Student: The target is a methyltransferase from Gammaproteobacteria, or perhaps one domain of it, and the binder is a nanobody. Here are the two starting sequences.
Target: MADTAAQSTEFQQLAESAQRSAEHIQRNEYRHPAQTLQFFGIKPDMSVLEIWPGHGWYTEILAPFLKEQGKLTLAQFRHNDGSLKDDRSIFWARVSERLAQRIADNAEYFGTPDMIELDPPLFYPQQNEQYDMVLTFRNAHIWNEDGNLFATLQSIFAALKPGGILGMVEHRAARLSDISSSAVEGYLDESYVIEAAELAGFTLMESSELNANPADTKNYPKGVYALPPTLAMGNYNKAEYLKIGESDRMTLKFIKPEQ
Starting binder: QVQLVESGGGSVQAGGSLRLSCAASGNTDSLKKMGWFRQGPGKEREGVASIFKEDGFTYYTDSVKGRFTISQDNAKNTIYLQMNSLKPEDTAMYFCAGNENEYYPFLDPNAYHYWGRGTQVTVSS

Structure prediction before any mutation:
């Protein structure tokens, strides 16, 4: 069997790859990518779906890891055919297009990942029992805000092979919702996420405090979006938000039962 | 630190045109997005147009689409706002703004990091 120490070294080297910007590498200390991927148990010969890769922060690690023996598929945001009206959809469609172009221009590094779309709650084209692992980083709160968390988890469940793994990292709400709290936007309750995934058919295999951040007080005017990298409050309280770093996060490993 | 200086404001009759300029100086490499905002008498500051430094993507508020054009000259660290078919309701103090990230919303003044002092545009009927 492959040595866990050798794979950990490979992830550490990929996390500091020259293909990654200094800005992306600086987030390593908050996101722990080598340890996170090791916790999920990714193998180099797996078929892996990364959902909504954004600027490709994890894609920069996943693609070179999988390109020789496995297969990476990216579920991008819905493309902009001229019908998108809201800023969020327009922004992420643009970011998705730029990532796809960057990957095509740097195929020696990225290989040739397949591209599909997730327009919650559905994949386009439909995905059925194709993947050993599905990974999602800071997306589920958006599905929940739009009323699509459960149905999207059902689509993910369908896309996984029996025995397949869902790896999730997400902004974690404070324990026990305080009704007097003024700033919970973008955070999800960990128990709620686990319950939704179990209703969709998953079993929680393991959780980790790897991405916890006790400095995150979760009480900002624009919720999690006040924190880096978004800094939605502009210059308001910026030094303090930079000192906090990134949000406190749940790290959850789910399995689709073998039958 | 970034400094922003607007110019090109003035008075014009309805139907006329003006071109605003905003020169950026200092640590301009930190800017990912720039925009024009305006504040009319008794009104809140509102976004007019934004432009992404890297790829030149533009976004406009509905009331100016087809009449205003934002553009950039990255060699000069300058953005422009060409304002055509001006209406009295376009009368406002116009501000240049800079943002260190490219995140949405595109025209939220509270998310922008740097601001100019503004230039007055007055459109008479």
């Amino acid at each position: 069997m492959a040595d866990t120490a050798a794979q950990s070294t490979e992830f550490q080297q990929l996390a500091e790859s020259a293909q990654r910007s200094a800005e992306h590498i600086q987030r390593n200390e908050y996101r722990h990518p080598a340890q996170t991927l090791q916790f999920f148990g990714i193998k180099p010969d797996m078929s892996v779906l990364e959902i909504w890769p954004g600027h490709g922060w994890y894609t920069e690690i996943l693609a070179p890891f999988l390109k020789e023996q496995g297969k990476l598929t990216l579920a991008q945001f819905r493309h902009n055919d001229g019908s998108l009206k809201d800023d969020r959809s327009i922004f992420w469609a643009r970011v998705s297009e730029r990532l796809a172009q960057r990957i095509a221009d740097n195929a020696e590094y990225f290989g040739t990942p397949d591209m599909i779309e997730l327009d919650p709650p559905l994949f386009y084209p439909q995905q059925n029992e194709q993947y050993d692992m599905v990974l999602t980083f800071r997306n589920a709160h958006i599905w929940n805000e739009d009323g699509n968390l459960f149905a999207t988890l059902q689509s993910i469940f369908a896309a996984l092979k029996p025995g397949g793994i869902l790896g999730m990292v997400e902004h974690r709400a404070a324990r026990l919702s305080d009704i007097s709290s003024s700033a919970v936007e973008g955070y999800l309750d960990e128990s709620y996420v686990i319950e939704a995934a179990e209703l969709a058919g998953f079993t929680l295999m393991e959780s980790s405090e790897l991405n916890a951040n006790p400095a995150d007080t979760k009480n900002y005017p624009k919720g999690v979006y006040a924190l880096p990298p978004t800094l939605a409050m502009g210059n308001y309280n910026k030094a303090e938000y930079l000192k906090i770093g990134e949000s406190d996060r749940m790290t959850l490993k789910f399995i689709k039962p073998e039958q | 630190q970034v400094q922003l200086v607007e110019s090109g404001g003035g008075s014009v009759q309805a139907g006329g045109s003006l071109r605003l300029s905003c020169a950026a100086s200092g640590n301009t490499d930190s800017l990912k997005k720039m925009g024009w905002f305006r504040q009319g008498p008794g009104k809140e500051r509102e976004g007019v147009a934004s432009i992404f430094k890297e790829d030149g993507f533009t976004y406009y508020t509905d009331s100016v689409k087809g009449r205003f054009t934002i553009s950039q000259d990255n060699a000069k660290n300058t953005i422009y706002l060409q304002m055509n078919s001006l209406k009295p309701e376009d009368t406002a103090m116009y501000f240049c703004a800079g943002n260190e990230n490219e995140y949405y919303p595109f025209l939220d003044p509270n998310a922008y990091h740097y601001w100019g002092r503004g230039t007055q545009v007055t459109v008479s009927s």
What does the site look like?

Tutor: Numbering runs straight along each chain as shown. The target offers a helical face with D87, R88, I90, F91, W92, R94 and R98, with E23 and Y225 on helices nearby. Around it lie loops carrying H55, E185, K222 and the stretch from P229 to N235. So there are exposed aromatics, two arginines and a few scattered charges. In the starting model, CDR2 of the binder faces the arginines, while the long CDR3 covers the aromatics and the loops. Nothing here was measured in a lab: the structures are computed, and each effect is called from a structure prediction model's own score for the interface.

Student: The first step combines E54D in CDR2 with A111P in CDR3. Does this variant bind the target more tightly than the starting design?

Tutor: Yes, it is predicted to bind more tightly, by a plain margin. E54 pairs with the target's R98; D54 keeps an acid there and pairs with both R94 and R98. A111 makes only slight contact with the loop, whereas P111 rests against A232. Either change could be responsible. Both mutations carry forward, so the working design now has D54 and P111.

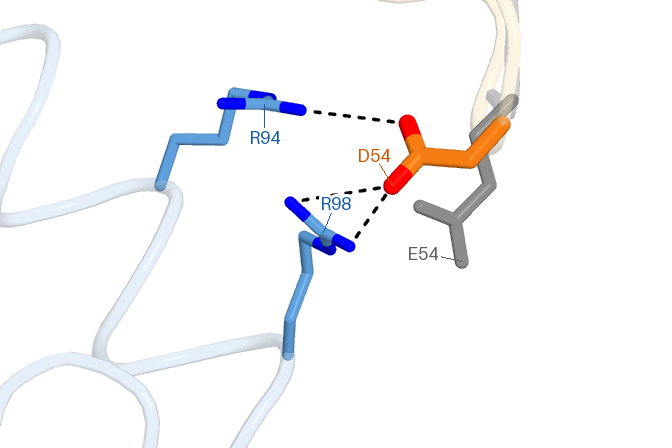
E54D beside the target's R94 and R98, with the old side chain gray, the new one orange and the target's residues blue. Here and below, any dashes link polar atoms that lie close in one sampled model; only those that persist from model to model count as bonds in the text.

Student: Next come E102D and Y104M, both in CDR3. Does this variant bind less well than the working design?

Tutor: Yes, less well, according to the prediction. E102 lies against F91 and pairs with R94; D102 still touches F91 but swaps the salt bridge for a hydrogen bond to H55. Y104 covers D87, R88 and F91, and M104 loses D87. The shorter acid may simply reach less far, though the two changes can't be separated. The working design stays as it was.

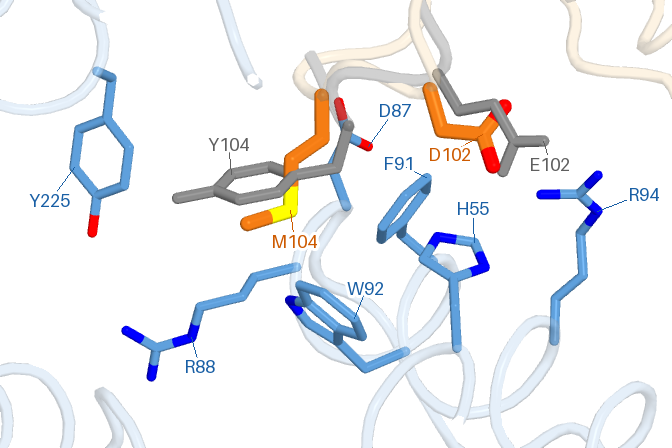
Y104M and E102D near the target's H55, D87, R88, F91 and R94.

Student: Now four CDR3 mutations: E100L, F106M, N110G and P111T. Had these been chosen, would the binder hold the target more firmly?

Tutor: No, less firmly, the model predicts. E100 pairs with the target's K238, and uncharged L100 cannot. F106 packs on D87, I90 and F91 and makes a hydrogen bond to D87 through its backbone; M106 loses that bond and I90. G110 keeps the backbone link to G234, and T111 still touches A232, so those two look less suspect. The working design is unchanged.

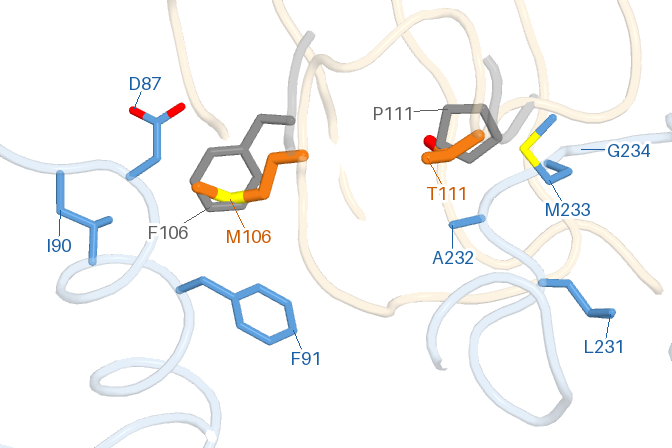
F106M and P111T near the target's D87, I90, F91 and A232.

Student: The next step has F57Q in CDR2 with E102S, Y104E and F106Y in CDR3. Is complex formation favoured or disfavoured?

Tutor: Strongly disfavoured, by prediction. Before the change, F57 packs on I90 and R94, E102 pairs with R94, and Y104 and F106 cover the helix around F91. Afterwards the model can't place the binder with any confidence, so there are no new contacts to interpret. Losing several nonpolar or charged groups at once may be the cause, but no single mutation can be blamed. None is kept.

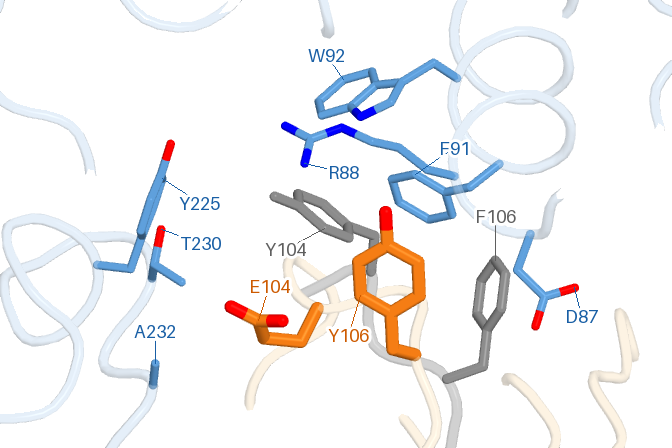
Y104E and F106Y near the target's D87, R88, F91 and W92.

Student: Then F57L in CDR2, with N101T, F106Y and D108Y in CDR3. How would a binder carrying these fare against the working design?

Tutor: Likely much worse, on the model's estimate. In the working design, N101 contacts T230 and hydrogen-bonds to its backbone, D108 pairs with K222, and F57 and F106 pack along the helix. Again the new complex has no trustworthy placement. Y108 can't supply the negative charge that K222 meets, but the contacts don't show whether that decides the result. The working design stands.

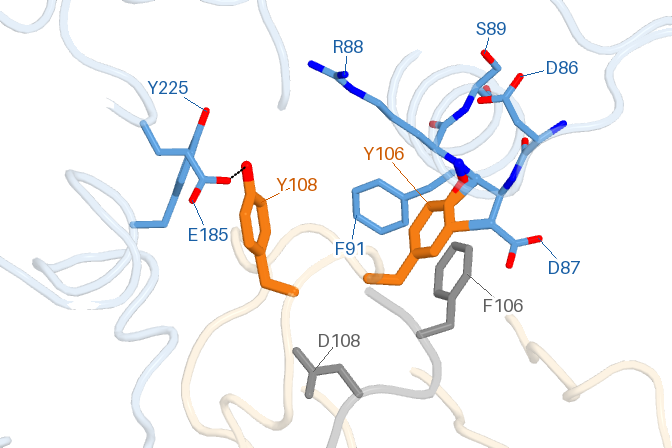
F106Y and D108Y near the target's D87, F91, E185 and Y225.

Student: The next set is F52W and Y59F in CDR2, with E100F and F106T in CDR3. Does it bind more tightly?

Tutor: No; binding is predicted to be far weaker. W52 keeps F52's packing on F91 and R94. F59 trades a hydrogen bond to D87 for packing against it, and F100 loses the salt bridge to K238. T106 gives up nearly everything F106 does, keeping a faint touch on F91. A small, polar side chain probably covers this nonpolar patch poorly, though E102 also loses its contacts with F91 and R94. Nothing carries over.

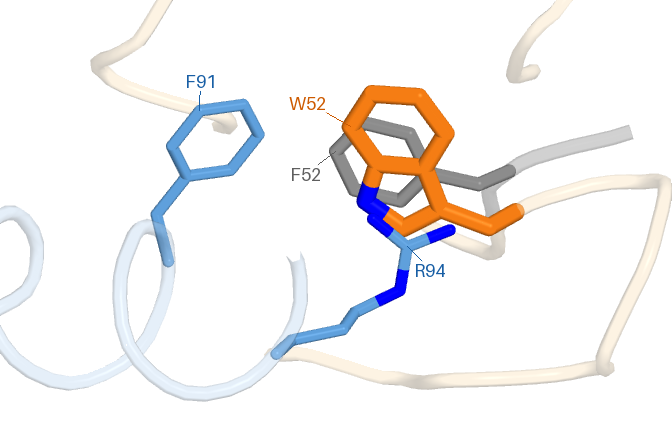
F52W against the target's F91 and R94.

Student: What about F57P in CDR2, together with E100Q, Y103E and P111V in CDR3? Does this variant bind less well?

Tutor: Yes, far less well, as modelled. Y103 packs on Y225, T230 and A232, while E103 merely grazes T230; a charged side chain seems a poor substitute for an aromatic one there. P57 loses I90, and V111 loses A232. Q100 finds new contacts with G234 and N235, but salt bridges from K32 and D54 disappear elsewhere. The shares of blame remain unclear, and the working design is kept.

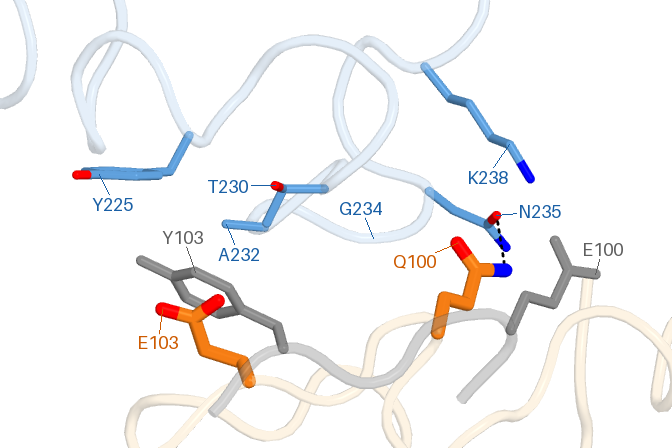
Y103E and E100Q near the target's Y225, T230, A232, G234 and N235.

Student: A smaller step: Y104E and F106V, both in CDR3. Would this pair make the binder hold on more firmly?

Tutor: No, much less firmly, the prediction says. E104 still lies on R88 and F91 and adds a hydrogen bond to W92, but it leaves D87, a residue of like charge. V106 keeps only F91, losing I90 and the backbone hydrogen bond to D87. Valine's smaller size may explain its reduced coverage. The two effects aren't isolated, and neither mutation is adopted.

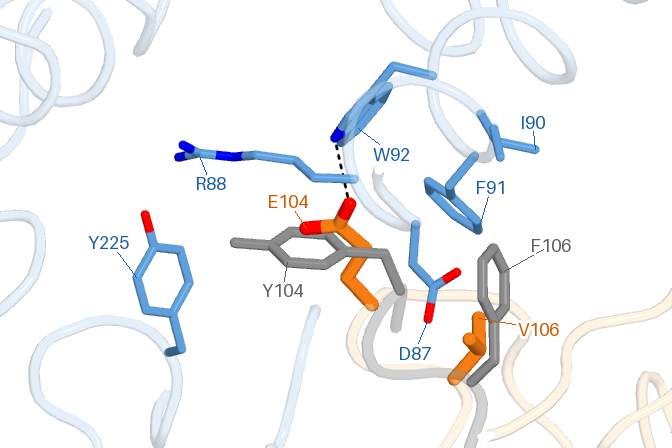
Y104E and F106V near the target's D87, R88, I90, F91 and W92.

Student: Now two CDR2 mutations, F57V and Y59K. Is complex formation favoured or disfavoured?

Tutor: Disfavoured, in the model's view. K59 does form a salt bridge with D87, where Y59 makes a hydrogen bond. But V57 keeps R94 and loses I90, perhaps because it is smaller than phenylalanine, and neighbouring D55 drops its pairing with R98. A new salt bridge evidently doesn't guarantee a better score. The working design remains.

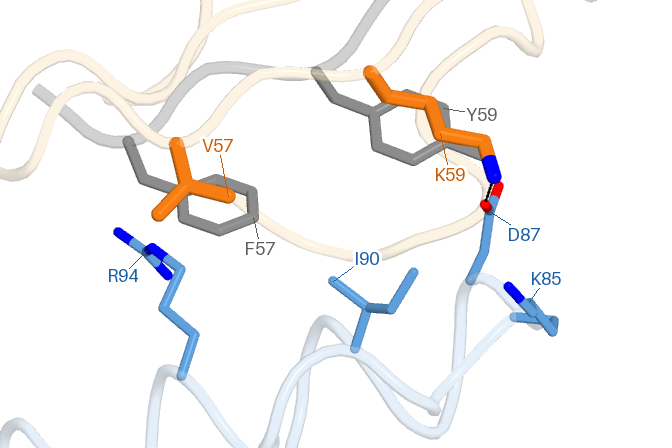
Y59K and F57V near the target's D87, I90 and R94.

Student: Next, D54K in CDR2 and F106D in CDR3. How would that binder fare?

Tutor: Likely far worse than the working design, by prediction. D54 pairs with R94 and R98; K54 sets a positive charge close to R98, where repulsion is expected. D106 has no steady contact with the target, so the packing on D87, I90 and F91 goes too. Both changes remove something, and the step can't rank them. Neither is kept.

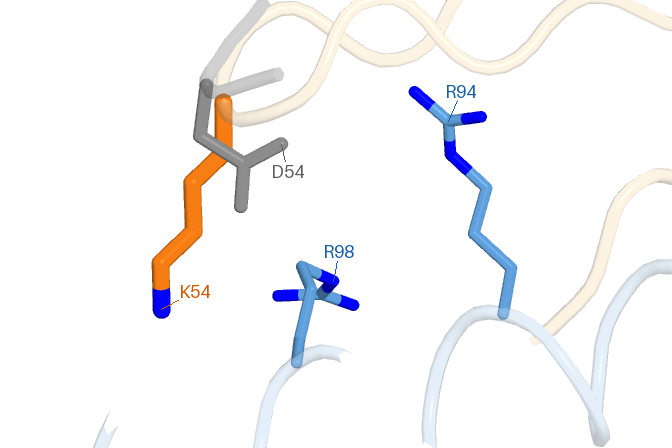
D54K beside the target's R94 and R98.

Student: Then Y103S and P105R in CDR3. Does the binder grip more tightly?

Tutor: No, the predicted binding is weaker. R105 gains a salt bridge with E185, where P105 hardly meets the target. But S103 is small and loses Y225, T230 and A232, which probably costs more than the new charge pair returns. D108 also loses K222. This says little against a basic residue at 105 by itself. The working design is untouched.

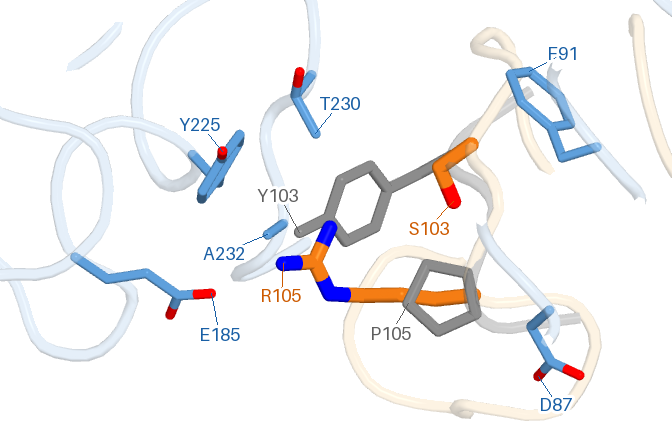
Y103S and P105R near the target's E185, Y225, T230 and A232.

Student: And D55F with F57I, both in CDR2? Does this variant bind less well?

Tutor: Yes, far less well, the model suggests. F55 packs widely, on H55, F91, R94, V95 and R98, yet it gives up D55's salt bridges with R94 and R98. D54 loses its own pairings with them as well, and I57 loses I90. Broad packing perhaps doesn't repay the lost charge pairing beside two arginines. The working design holds.

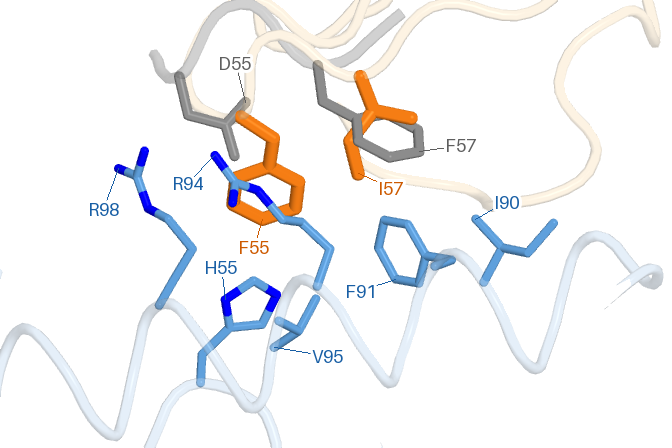
D55F and F57I near the target's H55, I90, F91, R94, V95 and R98.

Student: Now D54T in CDR2, with Y103K, Y104N and F106T in CDR3. Would these give a firmer hold?

Tutor: No, a much looser one is predicted. The step replaces the acid facing R94 and R98, plus three aromatics that cover Y225, F91 and their neighbours. No reliable placement results, so the contacts can't say which loss matters most. The aromatics' replacements are all more polar, which may suit this surface badly. All four are dropped.

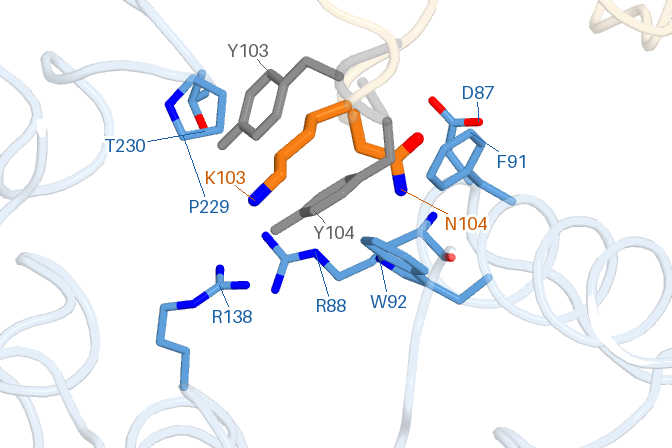
Y103K and Y104N near the target's D87, R88, F91 and T230.

Student: Next are E100R, F106L, P111A and H113D, all in CDR3. Favoured or disfavoured?

Tutor: Disfavoured, on the computed score. R100 sits near K238 with the same charge, an expected clash. L106 keeps the backbone hydrogen bond to D87 but loses I90, and A111 has only slight contact with A232. H113 packs on G234, N235 and K238; D113 gives up that packing for a salt bridge with K238. The blame can't be divided, and the working design stays.

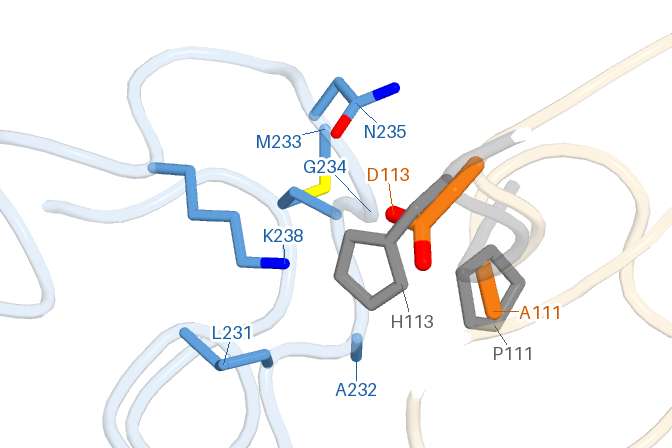
H113D and P111A near the target's A232, G234, N235 and K238.

Student: Another CDR3 set: Y104W, P105K, F106M and H113D. How would this one fare?

Tutor: Likely far better than the working design, by prediction. W104 keeps D87, R88 and F91 and adds Y225, plausibly because its aromatic surface is larger. K105 pairs with E185. M106 here retains all of F106's contacts, and D113 packs on G234 and N235 while its side chain hydrogen-bonds to N235's backbone. E100 loses K238, so that salt bridge looks dispensable. Credit belongs to the set, and all four carry forward.

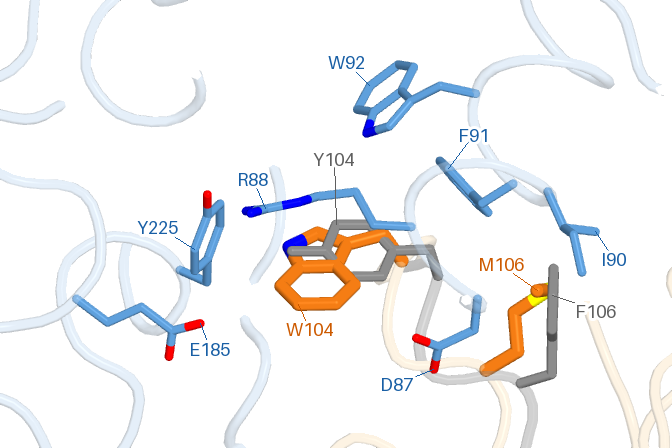
Y104W and F106M near the target's D87, R88, I90, F91 and Y225.

Student: On that new working design, try F57E in CDR2 with Y103W, K105Y and D108E in CDR3. Does it bind more tightly?

Tutor: No; far weaker binding is predicted. E57 gains a salt bridge with R94 but loses I90. Y105, being uncharged, loses E185. W103 keeps Y103's contacts and E108 keeps the pairing with K222, so neither shows an obvious fault. M106 also loses its packing on D87 and I90. The cause stays shared, and the working design is retained.

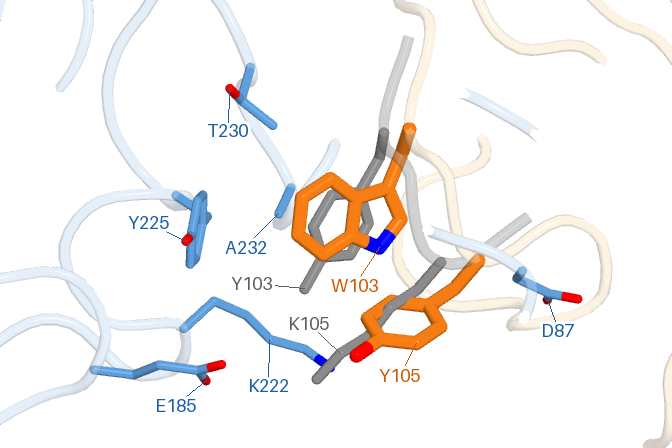
Y103W and K105Y near the target's D87, E185, Y225, T230 and A232.

Student: So which design ends up best?

Tutor: The one from the step before, with E54D, A111P, Y104W, P105K, F106M and H113D. It is predicted to be far better than the start, with a confidently modelled interface.
Final binder: QVQLVESGGGSVQAGGSLRLSCAASGNTDSLKKMGWFRQGPGKEREGVASIFKDDGFTYYTDSVKGRFTISQDNAKNTIYLQMNSLKPEDTAMYFCAGNENEYWKMLDPNPYDYWGRGTQVTVSS

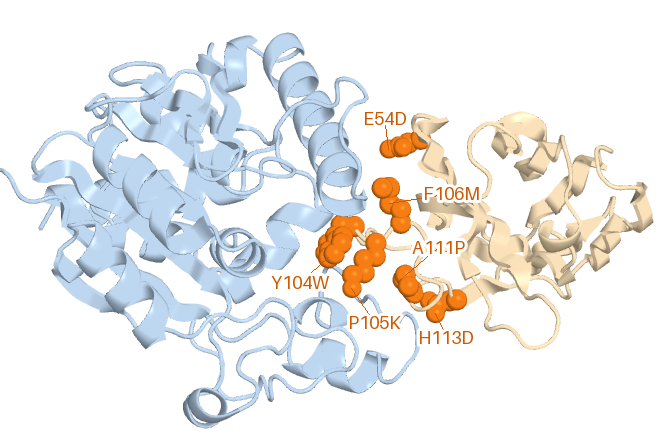
The whole final complex, target pale blue and binder pale orange, with side chains that differ from the start as orange spheres.

Student: What does this target want from a binder, then?

Tutor: The predictions favor acids at 54 and 55, facing the target's R94 and R98; a lysine at 54 puts like charges together. They favor F57, since every replacement whose contacts could be read loses I90, though always alongside other changes. Y59 suits the area by D87.

In CDR3, they favor a broad aromatic at 104, with tryptophan in the best design, and Y103 against Y225, T230 and A232. Position 106 wants a sizeable nonpolar side chain: phenylalanine and methionine both appear in good designs, though methionine also appears in a weaker one. Small or charged replacements there lose contact.

Around the edge, a lysine at 105 can meet E185, an acid at 108 can meet K222, and P111 rests on A232. D113 appears in both a weaker step and the best one, so its value depends on its company. The main things to avoid are polar or charged swaps in the aromatic patch, and trading away several core contacts for one new salt bridge. Because most mutations came in groups, these are leanings to test, not rules.